Researcher: The binder covers a patch of helices, strand residues and loops on a YCII-related domain-containing protein from Leuconostoc.

The target sequence is MKFIEYATPNAGKIKQNDININEVVKQHVAYLEQKNAEGLLVFAGTTTDGAGGLIVYDVSDEATRDRVVQEDPLYLPEVIDIAIHPFETFEDITSR

The starting 63-residue minibinder is MSPREMAREAVRQAEETDDARVVLQKYLRVQLLIAVLAEDPDDADFVEYVRDEMRRIIRERRQ

The two are predicted to dock like this:
């Protein structure tokens, strides 16, 4: 099952919290590399206007979806907002 | 170090490295920093400058 994770920075909370941006970002990149090696990552990217990051995963079940999201080092409820939606590519929809 | 200084440092580090992983790390760091900077209208020109510099660095690596 595919799902999207759209992450938007929360500037007010970033200013209120003392986060180590450098370390969190390094851990996030390593995390995505690990999920890609496990065959779970379809693609990841970011908007070029600074609005947010988009990750597409393909996982076996909802428990794995929840774990993959919760274990991401960038998952800091106080500094980013996350939206999760079920997802299919147009290739998925049209494939036989 | 101020958010502006951190953003300038990230741009410099992204430009000076051959490591694509480091470029991605600095790009993502810049995205978080410009979210904070963008709240102040006085930082709008700086935000646009940093955004354009990161786009240039990425484009030059593809060549």

Modeller: The binder's second helix lies across the target's nonpolar Pro9, Ile14, Ile21, Val25 and Val29, with charged Lys15 and Glu33 at either end. All structures and outcomes here are computed, not measured.

Researcher: Swapped residues are always the binder's, and the partners I name are the target's. Take leucine 24 to phenylalanine and glutamine 25 to alanine. Leu24 rests on Val29, and Gln25 on Val25, Lys26 and Val29. Does this mutant qualify as a predicted improvement?

Modeller: It doesn't; predicted binding goes down. No reliable pose emerges, and either swap could be responsible.

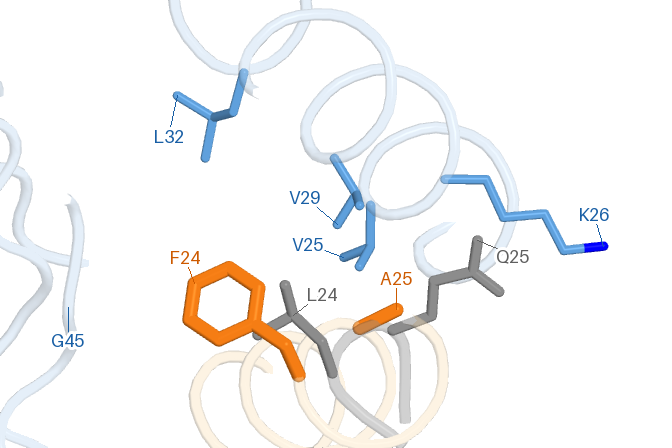
Leucine 24 to phenylalanine and glutamine 25 to alanine by target Val25, Lys26 and Val29, with old side chains gray, new ones orange and target residues blue. These views use one predicted model apiece and draw its polar contacts as dashes; the discussion ignores those that don't recur across predictions.

Researcher: Is complex formation favoured by arginine 29 to threonine, glutamine 31 to isoleucine and arginine 55 to phenylalanine? Arg29 lies against Ile21 and Asn22. Gln31 grazes Thr46, Thr47 and Gly50, and Arg55 grazes Thr48.

Modeller: Disfavoured, in the prediction, and the placement is uncertain. Two greasy side chains may suit that polar edge poorly.

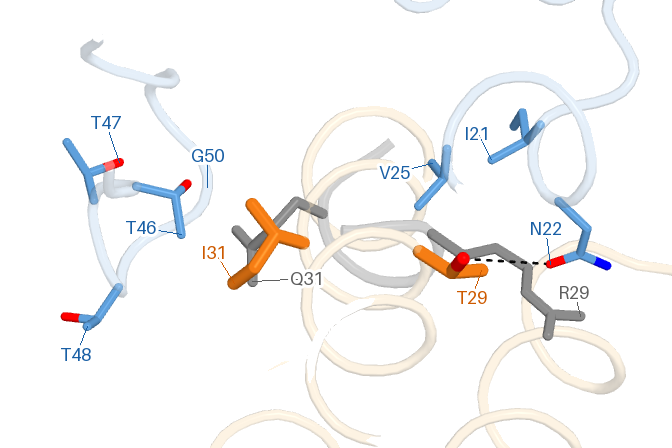
Arginine 29 to threonine and glutamine 31 to isoleucine near target Ile21, Asn22 and Thr46.

Researcher: Are arginine 21 to histidine, tyrosine 27 to threonine and glutamine 31 to phenylalanine a downgrade? Arg21 forms a salt bridge with Glu33, Tyr27 leans on Thr46, and Gln31 brushes the loop beside it.

Modeller: Yes, a large predicted downgrade, with no dependable pose. Shorter, mostly neutral histidine would struggle to keep the salt bridge, though all three swaps are suspects.

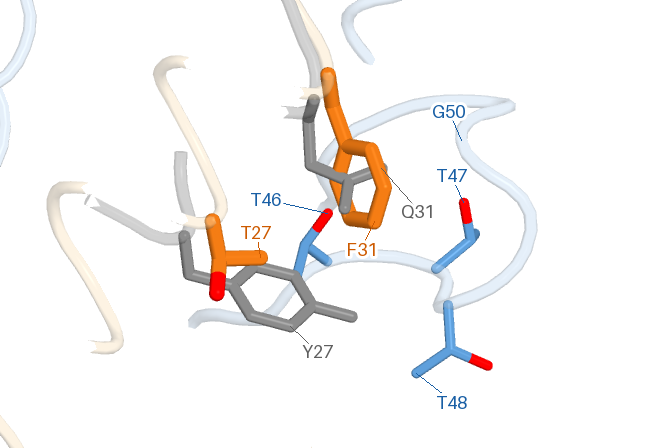
Tyrosine 27 to threonine and glutamine 31 to phenylalanine by target Thr46, Thr47 and Gly50.

Researcher: Do glutamine 31 to proline and valine 36 to threonine make a better binder? Gln31 skims that loop, while Val36 contacts Ala11, Ile14 and Lys15.

Modeller: No, predicted far worse, without a settled pose. Proline lacks the backbone hydrogen a helix needs and may disrupt the main binding helix.

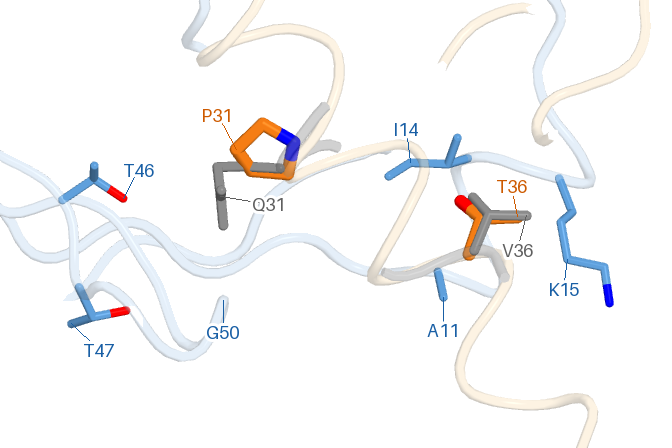
Glutamine 31 to proline and valine 36 to threonine, laid onto the earlier pose, near target Thr46, Ala11 and Ile14.

Researcher: Do proline 3 to leucine and glutamine 25 to alanine improve or spoil binding? Pro3 has no lasting contact; Gln25 meets Val25, Lys26 and Val29.

Modeller: They are expected to spoil it. The mutant can't be placed confidently, so contacts offer no explanation.

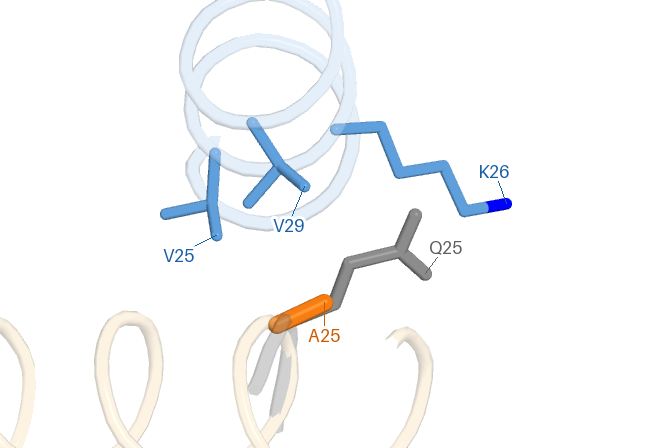
Glutamine 25 to alanine beside target Val25, Lys26 and Val29.

Researcher: Categorise leucine 24 to tryptophan with glutamate 39 to tyrosine. Leu24 touches Val29; Glu39 touches Ala11 and pairs with Lys15.

Modeller: Strongly affinity-reducing, by prediction. The pose is unresolved, but tyrosine cannot supply the charge that paired with Lys15, and tryptophan may be too bulky.

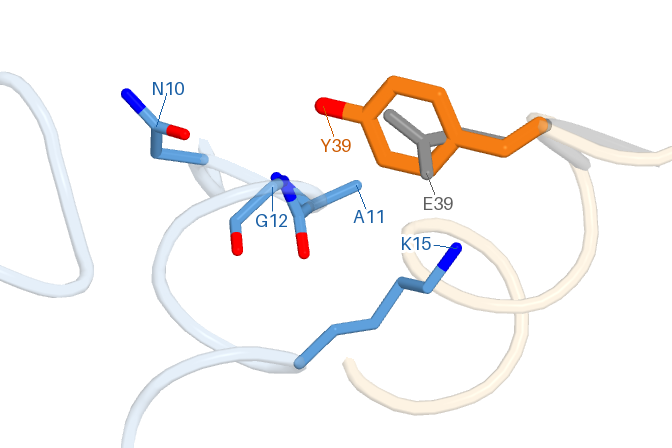
Glutamate 39 to tyrosine, laid onto the earlier pose, near target Ala11 and Lys15.

Researcher: Do glutamine 25 to serine and isoleucine 34 to threonine qualify as a gain? Gln25 sits on Val25, Lys26 and Val29, and Ile34 just reaches Gly50.

Modeller: They don't; predicted binding is about flat. Ser25 only brushes the valines, and Thr34 has no steady partner. Perhaps in compensation, binder Gln31 hydrogen-bonds to Thr46 and the Thr47 backbone, and binder Leu33 settles on Ile21. The starting design stays.

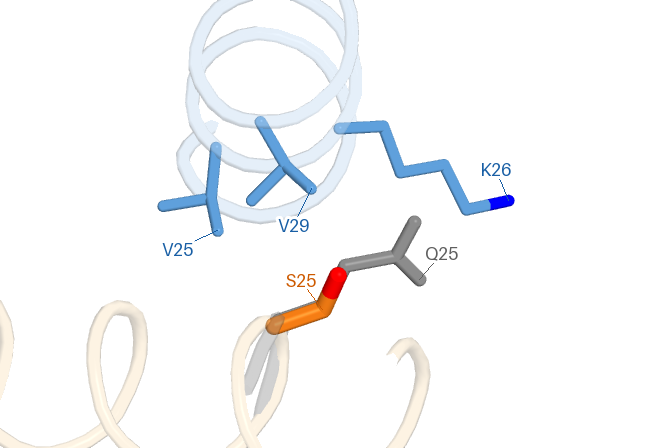
Glutamine 25 to serine by target Val25, Lys26 and Val29.

Researcher: Is the complex favoured by leucine 33 to isoleucine, glutamate 39 to phenylalanine and arginine 51 to phenylalanine? Leu33 grazes Ile21, Glu39 pairs with Lys15, and Arg51 lies on Asp49, hydrogen-bonding to its backbone.

Modeller: Heavily disfavoured in the model, with no trustworthy pose. Phenylalanine can make neither polar interaction, which may explain it.

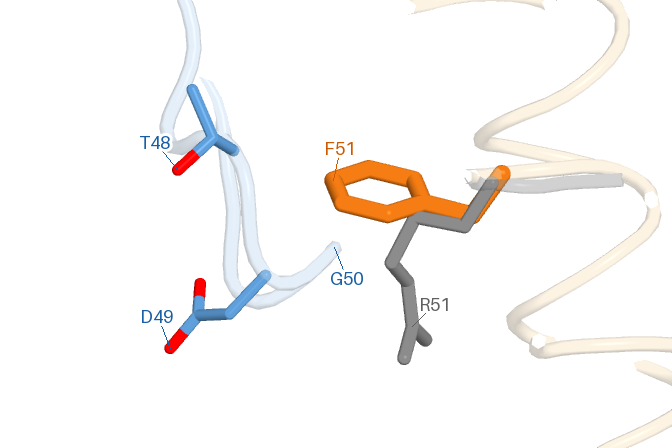
Arginine 51 to phenylalanine, laid onto the earlier pose, beside target Thr48, Asp49 and Gly50.

Researcher: Are leucine 24 to asparagine, leucine 28 to methionine and alanine 35 to leucine a downgrade? The originals touch Val29, Val25 and Pro9, respectively.

Modeller: Yes, a steep predicted downgrade. No clear pose remains. Asparagine may be too polar for Val29, or leucine too large beside Pro9.

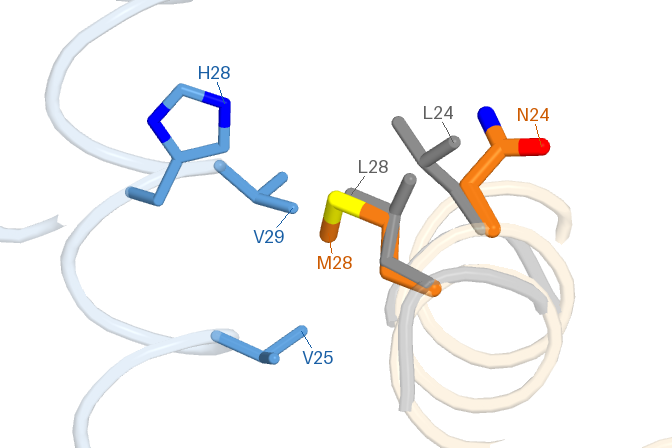
Leucine 24 to asparagine and leucine 28 to methionine, laid onto the earlier pose, by target Val25, His28 and Val29.

Researcher: Do glutamine 31 to threonine and arginine 51 to tyrosine give the better binder? Gln31 lightly touches Thr46, Thr47 and Gly50; Arg51 holds Asp49.

Modeller: No, predicted much worse, with an uncertain pose. Threonine is a poorer helix former and tyrosine drops the charge near Asp49; either might matter.

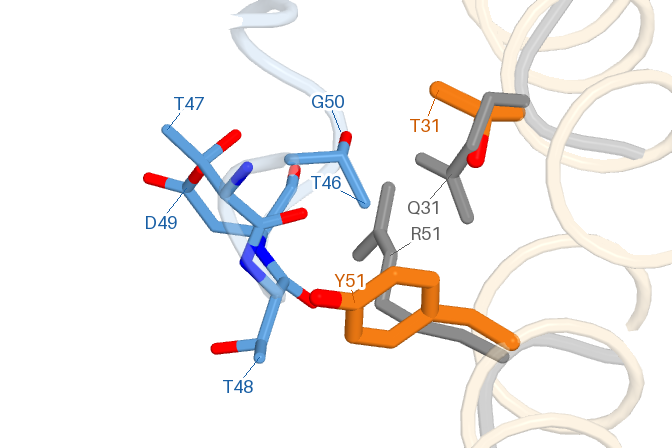
Glutamine 31 to threonine and arginine 51 to tyrosine, laid onto the earlier pose, near target Thr46 and Asp49.

Researcher: Do arginine 29 to alanine and valine 36 to alanine improve or spoil binding? Arg29 covers Ile21 and Asn22, and Val36 meets Ala11, Ile14 and Lys15.

Modeller: They are predicted to improve it greatly, making this the best design so far. Ala29 sits against Asn22 and Val25, and Ala36 keeps all of valine's partners. Met6, on the binder's first helix, now packs against Asn20 and Ile21 and makes a backbone hydrogen bond to Asn22. Binder Arg51 releases Asp49, and Gln25 leaves Val25. Small, helix-friendly alanines plausibly let the binder reseat, though neither can be credited alone.

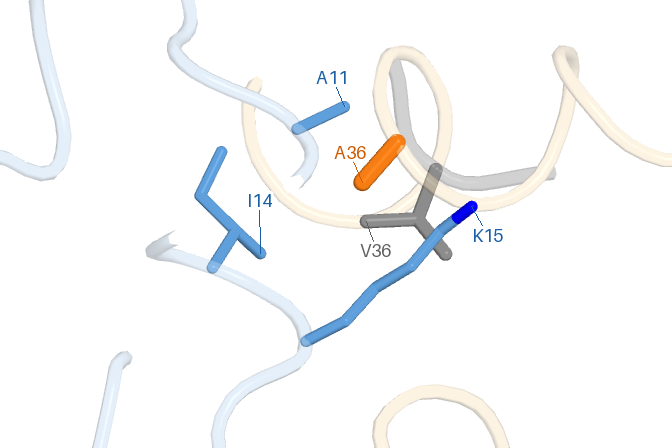
Valine 36 to alanine against target Ala11, Ile14 and Lys15.

Researcher: From that design, categorise methionine 6 to glutamine with glutamine 25 to alanine. Met6 engages Asn20, Ile21 and Asn22, while Gln25 rests on Lys26 and Val29.

Modeller: Roughly affinity-neutral, as modelled, so neither is kept. Gln6 retains the Ile21 and Asn22 contacts and hydrogen-bonds to the backbones of Ile19 and Ile21. Ala25 hardly reaches the target, so a gain and a loss may cancel.

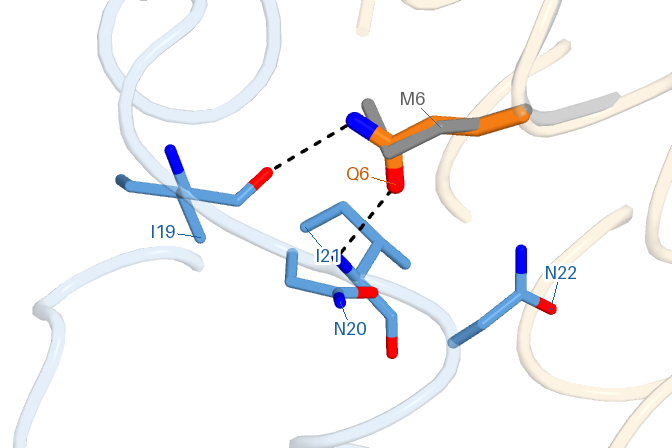
Methionine 6 to glutamine beside target Ile19, Asn20, Ile21 and Asn22.

Researcher: Do glutamine 25 to glycine and aspartate 43 to glutamate qualify as an improvement? Gln25 contacts Lys26 and Val29; Asp43 has no regular partner.

Modeller: They don't; predicted binding falls. Gly25 only skims Val25 and Val29, and Glu43 stays unengaged. Glycine gives up packing and probably loosens the helix.

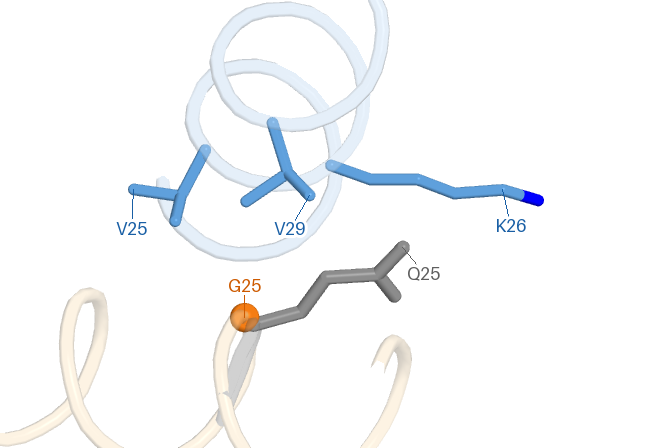
Glutamine 25 to glycine near target Val25, Lys26 and Val29.

Researcher: Is the complex favoured by alanine 35 to serine, leucine 37 to isoleucine and glutamate 39 to alanine? Ala35 touches Pro9, Leu37 nothing steadily, and Glu39 both Ala11 and Lys15.

Modeller: Strongly disfavoured, the model says. Ser35 still meets Pro9, but Ile37 and Ala39 have no stable partners, and binder Met6 loses its hold. The missing Lys15 salt bridge is a likely contributor.

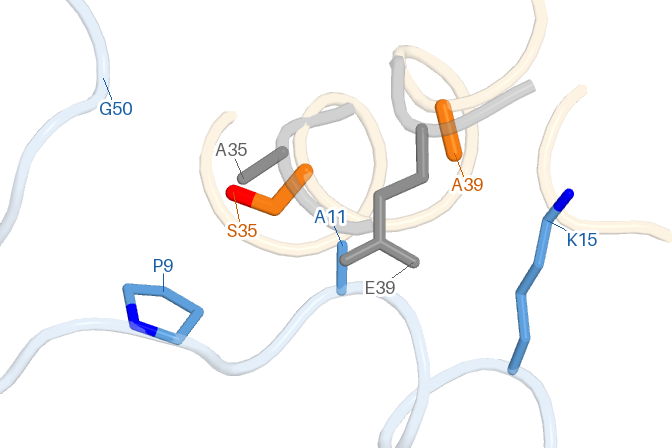
Alanine 35 to serine and glutamate 39 to alanine by target Pro9, Ala11 and Lys15.

Researcher: Are methionine 6 to glutamine, lysine 26 to tyrosine and glutamate 53 to arginine a downgrade? Met6 lies along Asn20, Ile21 and Asn22, binder Lys26 grazes Asn22, and Glu53 has no steady contact.

Modeller: No, a predicted upgrade, and all three carry forward. Gln6 again bonds to the Ile19 and Ile21 backbones, Tyr26 packs against Asn22, and Arg53 finds no partner. An amide suits exposed backbone, and a ring offers Asn22 a broad face, but their shares can't be separated.

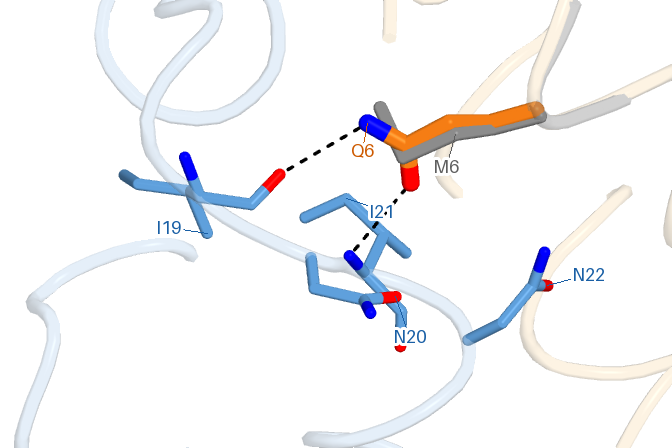
Methionine 6 to glutamine along target Ile19, Asn20, Ile21 and Asn22.

Researcher: Do glutamine 6 to histidine and arginine 55 to serine make the better binder? Gln6 has those backbone bonds, and Arg55 brushes Thr48.

Modeller: No, predicted far worse. His6 keeps bonds to Ile19 and Asn22 but trades Ile21 for Asn20, and Ser55 makes no lasting contact. Binder Leu32 leaves Ile14, and binder Asp40 and Asp43 replace Glu39 at Lys15. The rigid ring may shift the binder out of register.

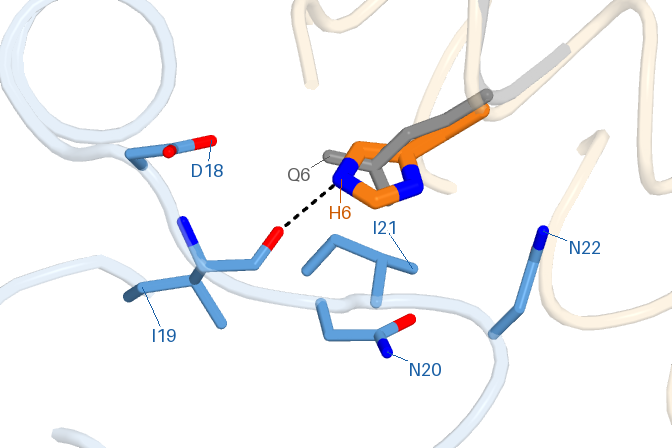
Glutamine 6 to histidine by target Ile19, Asn20, Ile21 and Asn22.

Researcher: Do glutamate 9 to lysine, glutamine 25 to leucine and alanine 36 to methionine improve or spoil binding? Glu9 grazes Asn22, Gln25 meets Lys26 and Val29, and Ala36 nestles against Ala11, Ile14 and Lys15.

Modeller: They are expected to spoil it badly, leaving no convincing pose. Methionine may overfill the space alanine occupied.

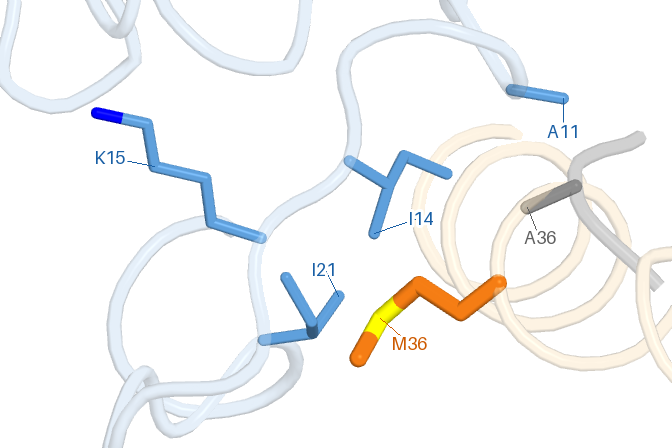
Alanine 36 to methionine near target Ala11, Ile14 and Lys15.

Researcher: Categorise alanine 29 to tyrosine, leucine 32 to tyrosine and alanine 36 to tyrosine. Ala29 touches Asn22 and Val25; Leu32 touches Pro9, Ile14 and Ile21; Ala36 touches Ala11, Ile14 and Lys15.

Modeller: Predicted to be sharply affinity-reducing. Tyr29 meets Ile21 and Asn22, and Tyr32 exchanges Ile14 for Val25, Leu74 and Ile80, but Tyr36 keeps only Lys15. Although binder Leu24 and Arg51 regain contacts, Gln6 loses Ile19 and Ile21. The rings probably prop the binder away from its close fit.

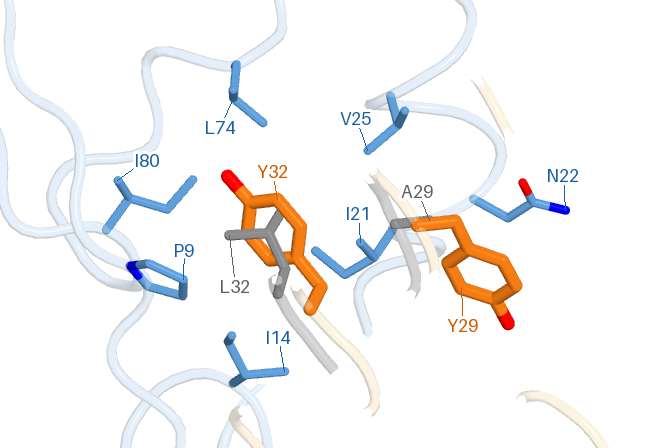
Alanine 29 to tyrosine and leucine 32 to tyrosine among target Pro9, Ile21, Val25, Leu74 and Ile80.

Researcher: On the best design so far, do leucine 24 to phenylalanine and glutamine 25 to alanine qualify as a gain? Here Leu24 has no steady partner, and Gln25 contacts Lys26 and Val29.

Modeller: They don't; predicted binding drops steeply. Phe24 reaches Val29, and Ala25 lies against Val25, Lys26 and Val29, so the contacts don't explain the loss.

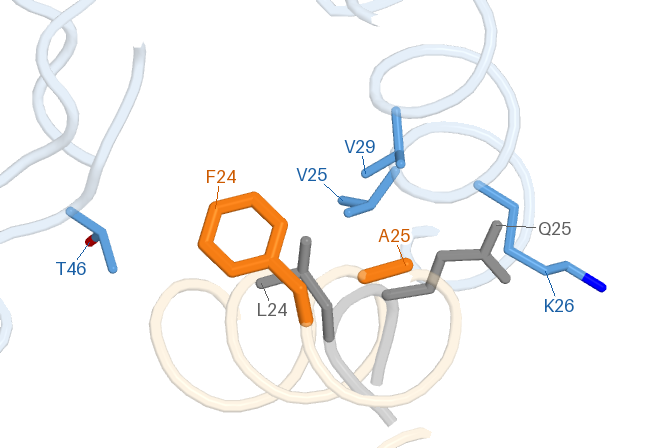
Leucine 24 to phenylalanine and glutamine 25 to alanine by target Val25, Lys26 and Val29.

Researcher: Which design is best overall?

Modeller: The one carrying Gln6, Tyr26, Ala29, Ala36 and Arg53. It is predicted to bind far better than the start, with a confidently modelled interface.

Its sequence is MSPREQAREAVRQAEETDDARVVLQYYLAVQLLIAALAEDPDDADFVEYVRDRMRRIIRERRQ

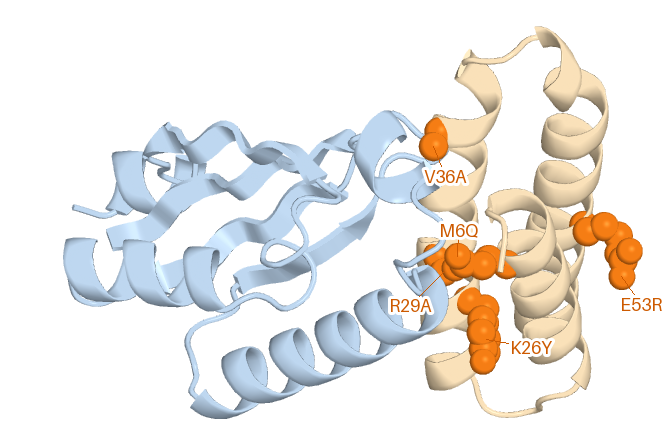
The whole final complex, with the target pale blue, the binder pale orange and side chains that differ from the start as orange spheres.

Researcher: What does this target want from a binder?

Modeller: The predictions favour a close-fitting helix, with binder Leu28, Leu32 and Leu33 covering the nonpolar patch of target Pro9, Ile14, Ile21 and Val25, and small alanines at binder positions 29, 35 and 36. At the ends, they favour binder Arg21 opposite Glu33 and binder Glu39 opposite Lys15. Along the sides, the binder's Gln6 bonds to the backbone of Ile19 and Ile21, its Tyr26 and Tyr27 cover Asn22 and Thr46, and its Gln25 rests on Lys26 and Val29.

They disfavour bulk at the alanine positions, aromatic rings at position 24, proline or glycine within the binding helix, and loss of either charge pair. Every mutant combines swaps, so these preferences are inferences from groups of changes.